Side-chain replacements in a nanobody against arsenate reductase

The target was arsenate reductase: MKQVTLYGLNKCSTCVKARDWLAARGVAHDFVDYRDHPVPAATLKQWAGKVGGWEKLVNRTSMTWRALSDERKAARSDAEWTALIAEYPALVRRPVTVTPDGEVTVGFSEKRYGERFA

The starting binder was a 122-residue nanobody: EVQLVESGGGLVQPGGSLRLSCAASGFDFDYYDMSWVRQAPGKGLEWVADIMASGVYKYYVDSVKGRFTISRDNAKKSLYLQMNSLRAEDTAVYYCARPRENAEDPWETDHRGQGTLVTVSS

Structure prediction before any mutation:
């Protein structure tokens, strides 16, 4: 029995919807609130690589992102990105869905989850 | 171009009912979750209800639970809000909306219609 892990924020509506969808279908999963349990820099780097880059992992349409100075938005290195996320965890797109085979996605839709967990 | 057009607002007495409709076009409606948000006179936006793309999962702000029902018809590209047992505090412009991805506040939307006014008054 292998567990799916979702990372996000407990009160985020997208995370709630994803958890409800999985629960209704009996899909066992863990949930990690990444504000309470910061994701290690090495793990963030792995996620960024699997989803196609830091700009795919980070929600650049969020209010948190839009409030950043131009200097902070110009992050270039893995270290700069991980430092930014450590300061503002809400920047990470959510939920991050990690299956036991190591596949990583960000976000939720019923269609994508249906295809993935069918 | 994304378009959301609300209808069905009007004047109703306390305890009455109204049914709001929203016609959606310009996007793949059945892929998106949809919401109703409202704005009372002189106030900010308030989230009212969400419905997921399939129509199966529905969520409501506590003040309307048991009185309002959100629904959708994906074949008709339409969103609905059945409002029963209306109260004066429900007076607002009601907007059909597409929720913003990972919104920090529930009233944040990436698209909204022009709104339809609901007035609950004797």
């Amino acid at each position: 029995m292998k567990q799916v892990t979702l990372y996000g924020l407990n009160k985020c509506s997208t995370c709630v919807k994803a958890r409800d969808w999985l629960a209704a279908r009996g899909v066992a999963h863990d949930f990690v609130d990444y504000r309470d349990h910061p994701v290690p820099a090495a793990t963030l780097k792995q996620w960024a690589g699997k989803v196609g880059g830091w700009e795919k992992l980070v929600n650049r349409t969020s209010m948190t992102w839009r409030a950043l100075s131009d200097e902070r938005k110009a992050a270039r290195s893995d270290a700069e990105w991980t430092a930014l996320i450590a300061e503002y965890p809400a920047l990470v797109r959510r939920p991050v869905t990690v299956t036991p085979d190591g596949e990583v996605t960000v976000g939720f839709s019923e269609k994508r989850y249906g295809e993935r967990f069918a | 171009e994304v378009q959301l057009v609300e209808s069905g607002g009007g004047l109703v007495q306390p305890g009455g009912s109204l049914r709001l409709s929203c016609a959606a076009s310009g996007f793949d409606f059945d892929y998106y979750d949809m919401s109703w948000v409202r704005q009372a006179p002189g106030k900010g936006l308030e989230w009212v209800a969400d419905i997921m793309a399939s129509g199966v999962y529905k969520y409501y702000v506590d003040s309307v639970k048991g009185r309002f029902t959100i629904s959708r018809d994906n074949a008709k590209k339409s969103l609905y809000l059945q409002m029963n047992s209306l109260r004066a505090e429900d007076t607002a412009v009601y907007y059909c909306a597409r929720p913003r991805e990972n919104a920090e506040d529930p009233w944040e939307t990436d698209h909204r219609g022009q709104g339809t006014l609901v007035t609950v008054s004797s």

The site had three parts. A target helix carrying Lys17, Asp20, Trp21 and Ala24 faced the binder's CDR1 and CDR2 loops, as did a neighbouring stretch from Phe108 to Lys111. CDR3 reached a patch that included target Thr14, Asn59, Thr64, Arg93 and Arg94. Numbering runs sequentially along each chain and follows no antibody scheme. All structures and binding effects here were computed, not measured. Each trial began from the incumbent, the best design up to that point.

1. Y57F removed the hydroxyl from binder Tyr57, which lay against target Trp21 and Ala24 and hydrogen-bonded to Arg25. The variant was predicted to outperform the starting design and became the incumbent. Phe57 gave up the hydrogen bond but rested on Asp20, Trp21 and Ala24, suggesting that the ring's fit against the helix mattered more than its polar tip.

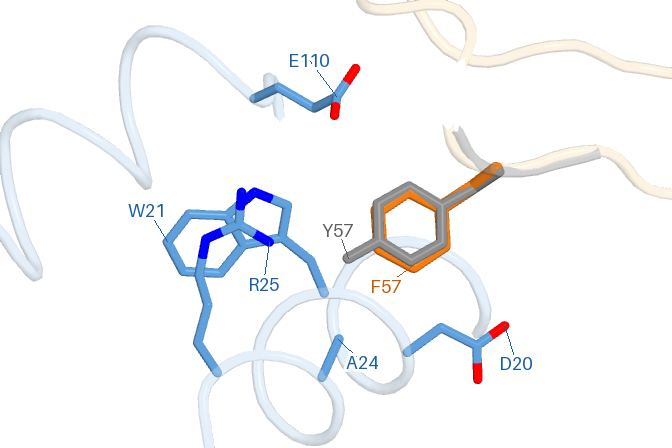
Y57F beside target Asp20, Trp21, Ala24 and Arg25, with the old side chain in gray, the new one in orange and target residues in blue. These views use one predicted model apiece and draw its polar contacts as dashes; the text counts only contacts that most of the models share.

2. D33S+D50Y replaced two binder aspartates that each formed a salt bridge with target Lys17. The pair greatly weakened the predicted interaction. The binder could no longer be placed reliably, plausibly because the lysine had lost both charged partners, though the two replacements' effects could not be separated.

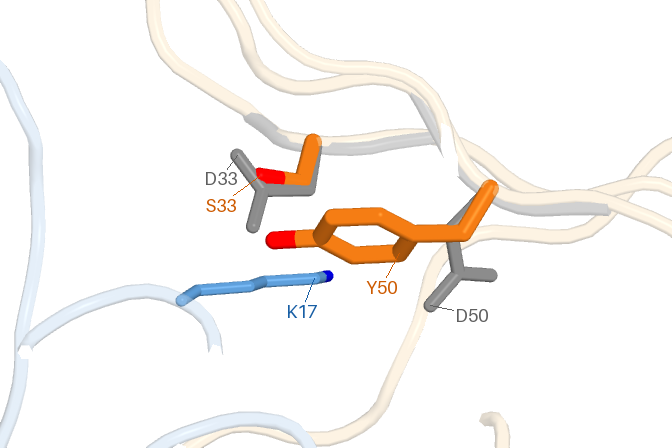
D33S+D50Y around target Lys17, with the variant laid onto the incumbent's pose.

3. M52G removed the side chain of binder Met52, which nestled among target Lys17, Phe108 and Glu110. It was expected to lower affinity sharply, and no dependable bound structure emerged. Glycine probably left a gap where methionine had spanned two parts of the site, and may also have loosened the loop.

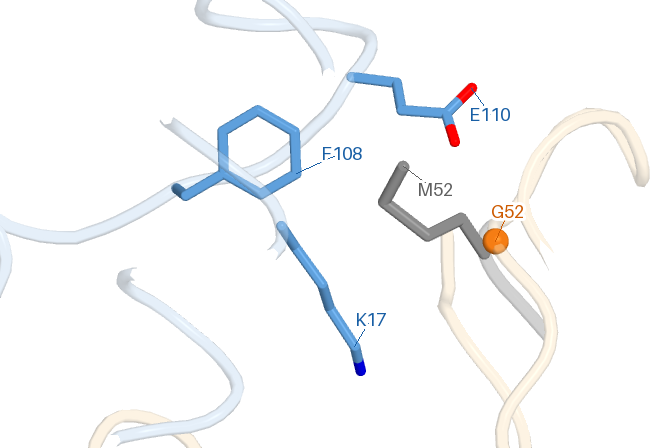
M52G with target Lys17, Phe108 and Glu110.

4. S54D changed binder Ser54, which hydrogen-bonded to target Glu110 through both backbone and side chain. In the prediction, the variant fell far short of the incumbent and had no clear binding position. The likely trouble was that a hydrogen-bond donor had become a negative charge beside another negative charge.

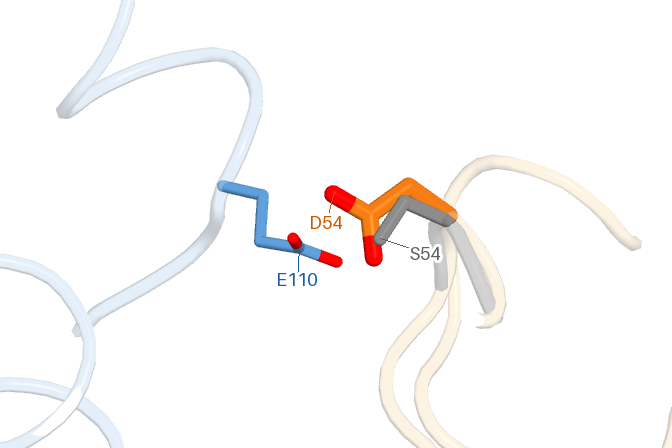
S54D beside target Glu110, overlaid on the incumbent's pose.

5. R100P replaced binder Arg100, which sat near the likewise positive target Arg66. It left the predicted interaction about as strong as before and was not kept. Pro100 made no lasting contact, while binder Glu104 gained a hydrogen bond to the backbone of target Thr64 and binder Glu108 met target Met63. Either the repulsion had cost little, or proline brought an offsetting cost.

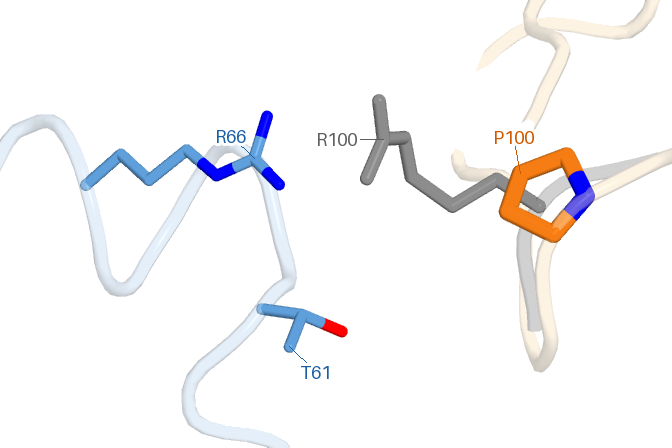
R100P near target Thr61 and Arg66.

6. F57L+E104S altered binder Phe57, which lay on target Asp20, Trp21 and Ala24, and binder Glu104, which hydrogen-bonded to target Thr64. Expected affinity dropped steeply, and the complex could not be modelled with confidence. Two separate contacts had changed, so this trial alone could not assign the loss.

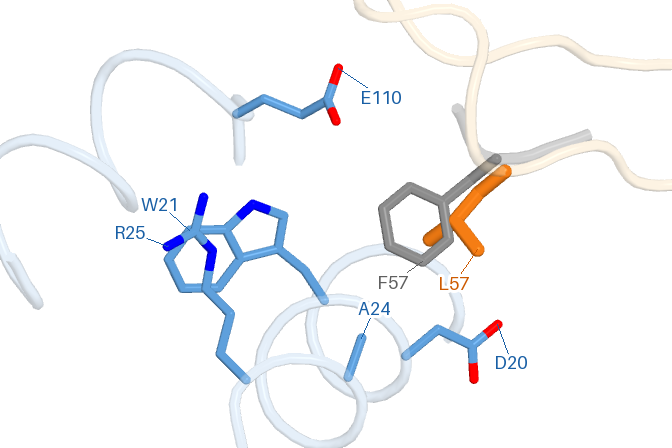
F57L, one of the two replacements, with target Asp20, Trp21 and Ala24.

7. D33Y+Y59F changed binder Asp33, a salt-bridge partner of target Lys17, and binder Tyr59, which leaned on that lysine and hydrogen-bonded to target Asp20. The variant was predicted to underperform the incumbent badly, with no reliable placement. Losing two polar links to one helix was a plausible cause, although either replacement might have dominated.

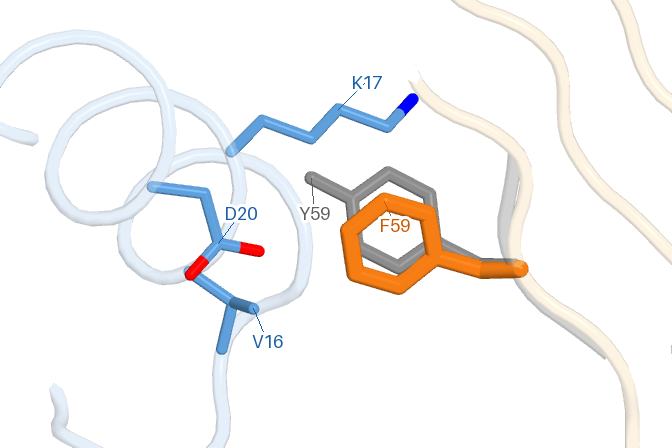
The Y59F half of the pair near target Val16, Lys17 and Asp20, overlaid on the incumbent's pose.

8. F57L alone exchanged the binder's ring over target Asp20, Trp21 and Ala24 for a branched side chain. It severely weakened the modelled interaction and left the binding position uncertain. This replacement was therefore enough to account for trial 6. Hydrophobicity apparently did not suffice here without a broad, flat ring.

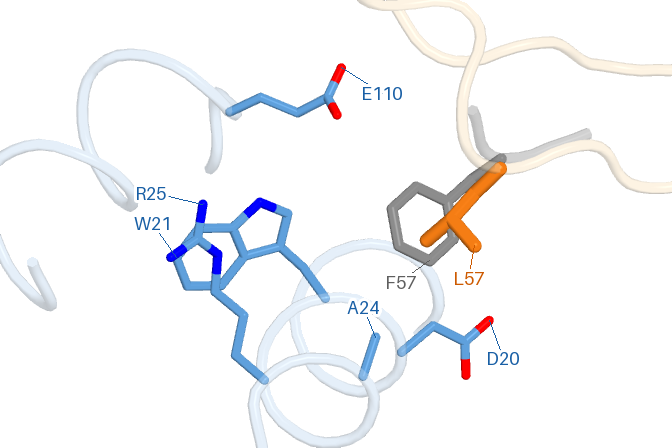
F57L facing target Asp20, Trp21 and Ala24.

9. D50I+M52Q replaced binder Asp50, salt-bridged to target Lys17, and binder Met52, which touched Lys17, Phe108 and Glu110. The pair was expected to reduce affinity greatly and gave no trustworthy complex. Making a charged position greasy and a greasy one polar probably mismatched the lysine's charged tip and hydrocarbon stem.

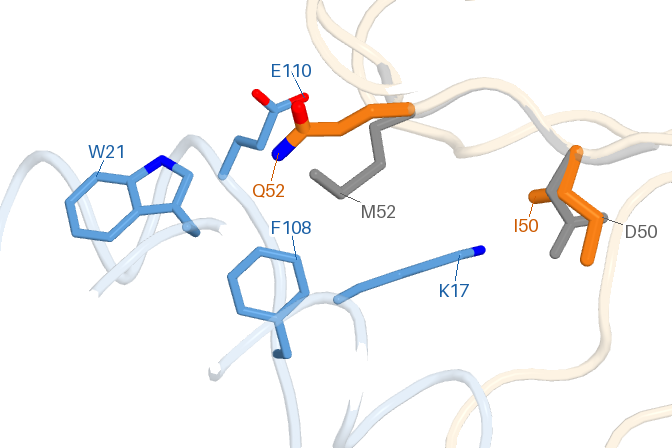
D50I+M52Q among target Lys17, Trp21, Phe108 and Glu110, overlaid on the incumbent's pose.

10. Y59N shortened binder Tyr59, which contacted target Lys17 and Asp20. The variant's computed binding was far poorer than the incumbent's, and its orientation was unresolved. Asparagine can form hydrogen bonds, but it probably lacked the size to cover the lysine while reaching Asp20.

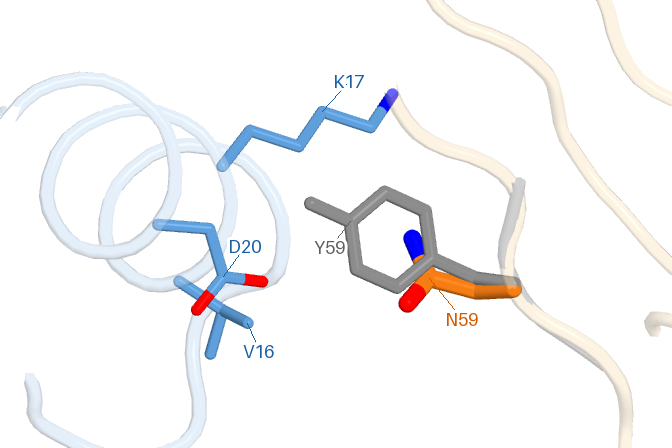
Y59N near target Val16, Lys17 and Asp20, overlaid on the incumbent's pose.

11. Y31D put an acid in place of binder Tyr31, which rested against target Lys111. It strengthened the predicted interaction and was carried forward. Asp31 only grazed Lys111, while binder Glu104 gained a hydrogen bond to the backbone of target Thr64. Attraction to the lysine may have helped, since opposite charges need no snug fit, but the contacts did not settle the cause.

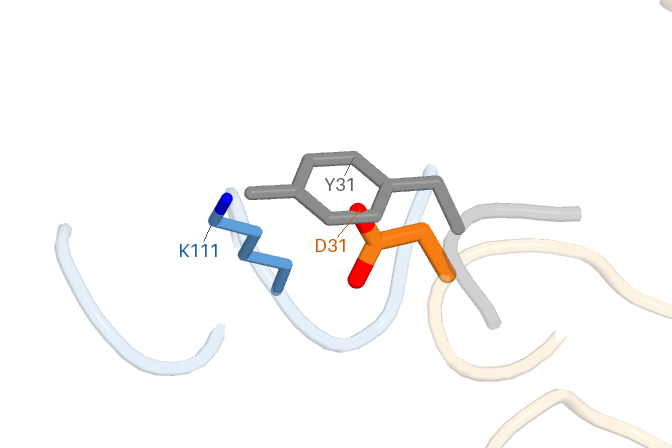
Y31D beside target Lys111.

12. E101Q+D105P changed binder Glu101, salt-bridged to target Arg93, and binder Asp105, which had no consistent partner. The pair was expected to raise affinity and joined the incumbent. Gln101 traded the salt bridge for contact with target Thr14 and Phe108, including a hydrogen bond to the latter's backbone, and Pro105 settled against target Met63. Binder Asn102 switched a backbone hydrogen bond from target Arg94 to Asn59, binder Glu104 met target Ser62, and binder Glu108 formed a salt bridge with target Arg66. CDR3 seemed to fit better overall, though neither replacement could be credited alone.

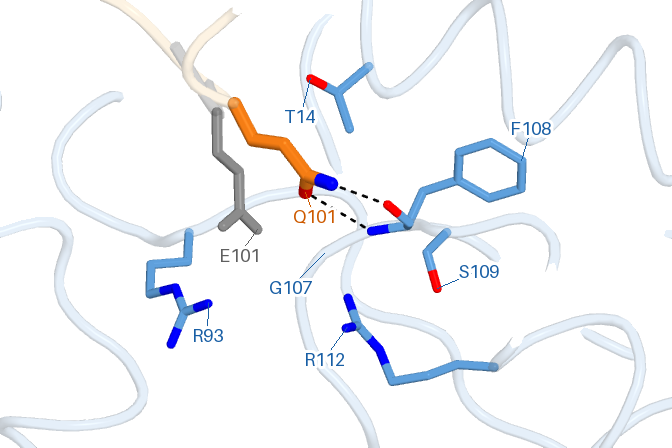
E101Q, one of the two replacements, with target Thr14, Arg93 and Phe108.

13. Y59V replaced binder Tyr59, which still lay along target Lys17 and hydrogen-bonded to Asp20. The variant was predicted to trail the incumbent by a wide margin. Val59 touched target Ser13, Val16 and Lys17 but not Asp20. Binder Asp50 stopped nestling against Lys17 and bonded to Ser13, while the incumbent's salt bridge from Asp31 to target Lys111 disappeared. As with asparagine, a short side chain seemed unable to stand in for tyrosine.

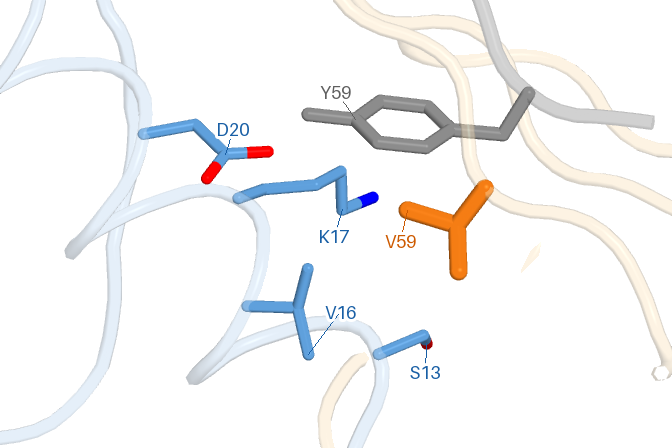
Y59V with target Ser13, Val16, Lys17 and Asp20.

14. F57E+E104L changed binder Phe57, on target Asp20, Trp21 and Ala24, and binder Glu104, which now touched target Ser62 and Met63 and hydrogen-bonded to Thr64. The pair greatly weakened the computed interaction, leaving no convincing bound arrangement. An acid near Asp20 and a leucine side chain unable to hydrogen-bond were both plausible liabilities.

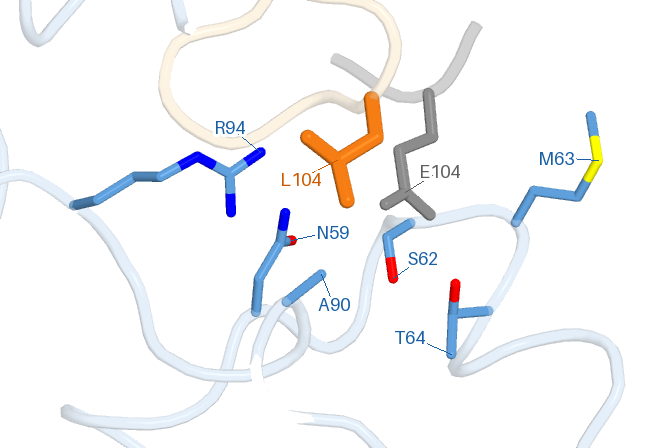
The E104L half of the pair near target Ser62, Met63 and Thr64, overlaid on the incumbent's pose.

15. E104K reversed the charge of binder Glu104, which bonded to both the side chain and backbone of target Thr64. It was expected to lower affinity drastically. Lys104 lost those bonds and sat near the positive target Arg35, while binder Gln101 left target Thr14 and binder Glu108 lost its bridge to target Arg66. The reversal appeared to displace CDR3, and a new contact between binder Trp107 and target Ser13 did not compensate.

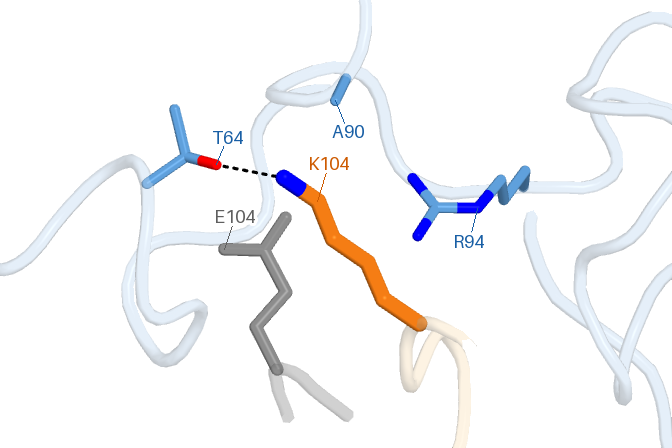
E104K near target Thr64, Ala90 and Arg94, with the old binder laid onto the new pose.

16. D50W+E104M replaced binder Asp50, paired with target Lys17, and binder Glu104, bonded to target Thr64. The variant ranked far below the incumbent in predicted binding and could not be positioned with any certainty. Hydrophobic side chains presumably could not reproduce those polar contacts, but the share due to each remained unknown.

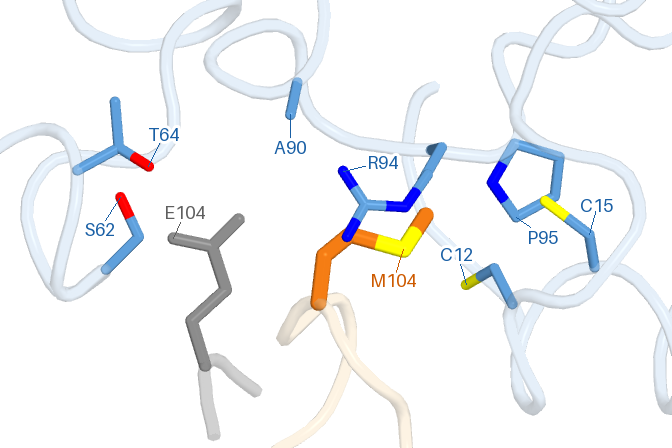
The E104M half of the pair near target Ser62, Thr64 and Arg94, overlaid on the incumbent's pose.

17. D33Y alone replaced binder Asp33, which bridged to target Lys17 but also sat near the negative target Glu110. It weakened the predicted interaction by a large amount. Tyr33 lay against Lys17 without neutralising its charge, suggesting that the salt bridge was worth more than any relief from repulsion. This replacement could by itself account for trial 7.

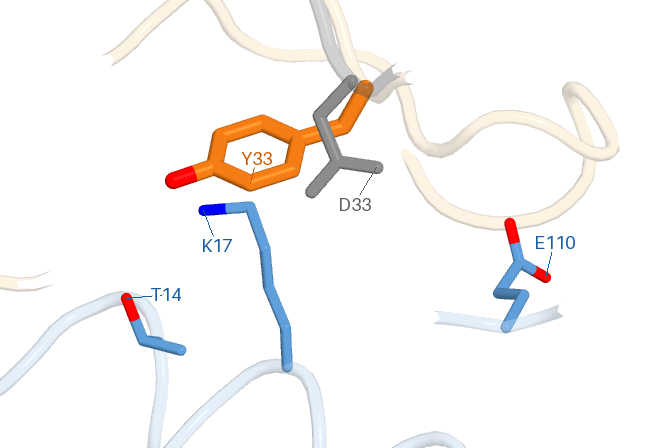
D33Y with target Thr14, Lys17 and Glu110.

18. F57T put a small polar residue where binder Phe57 covered target Asp20, Trp21 and Ala24. Expected affinity fell a long way. Thr57 made no persistent contact, and binder Asp31 lost its salt bridge to target Lys111. Like leucine, threonine probably offered too little surface to replace the ring.

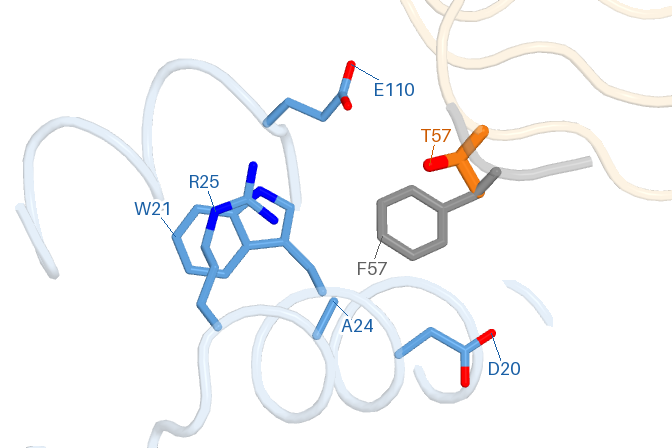
F57T facing target Asp20, Trp21 and Ala24.

19. N102D gave a charge to binder Asn102, which hydrogen-bonded to target Asn59 and Arg94 and lay against the arginine. The variant was predicted to underperform the incumbent, plainly though not drastically. Asp102 kept both partners and added a backbone hydrogen bond to target Thr14, but binder Gln101 lost its bond to target Phe108 and binder Asp31 its bridge to target Lys111. The new hydrogen bonds apparently did not repay those losses.

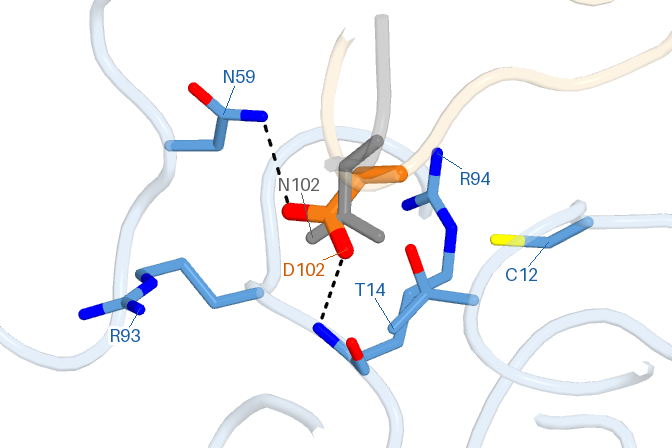
N102D with target Thr14, Asn59 and Arg94.

The best design came from trial 12 and carried Y31D+Y57F+E101Q+D105P. It was predicted to bind far better than the start, with a confidently modelled interface. Its sequence was: EVQLVESGGGLVQPGGSLRLSCAASGFDFDDYDMSWVRQAPGKGLEWVADIMASGVFKYYVDSVKGRFTISRDNAKKSLYLQMNSLRAEDTAVYYCARPRQNAEPPWETDHRGQGTLVTVSS

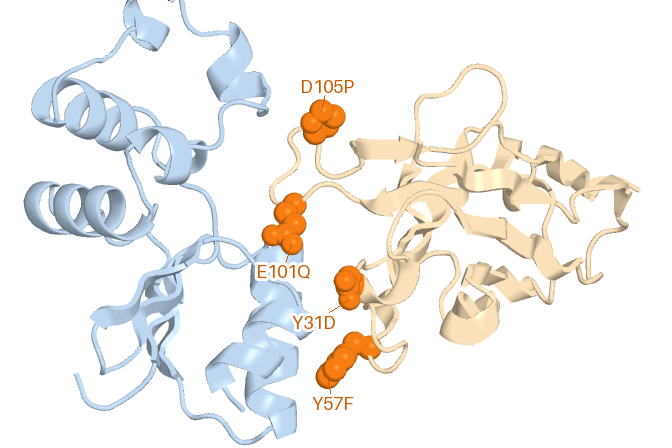
The final complex, with the target in pale blue, the binder in pale orange and the side chains that differ from the start as orange spheres.

For this target, the predictions favored surrounding its Lys17 with acids at binder positions 33 and 50, a methionine at 52 that also reached target Phe108, and a tyrosine at 59 that reached target Asp20. They preferred an aromatic ring at binder position 57 over target Trp21 and Ala24, with phenylalanine ahead of tyrosine. A small hydrogen-bond donor at 54 suited target Glu110, and an acid at 31 suited target Lys111.

In CDR3, they favored Gln101 and Pro105 together, a neutral Asn102 against target Arg94, and Glu104 bonded to target Thr64, while position 100 tolerated proline. The changes to avoid, by these predictions, were shrinking binder residues 52, 57 or 59, removing the acidic partners of target Lys17, and placing a negative charge at 54 or 102 or a positive one at 104.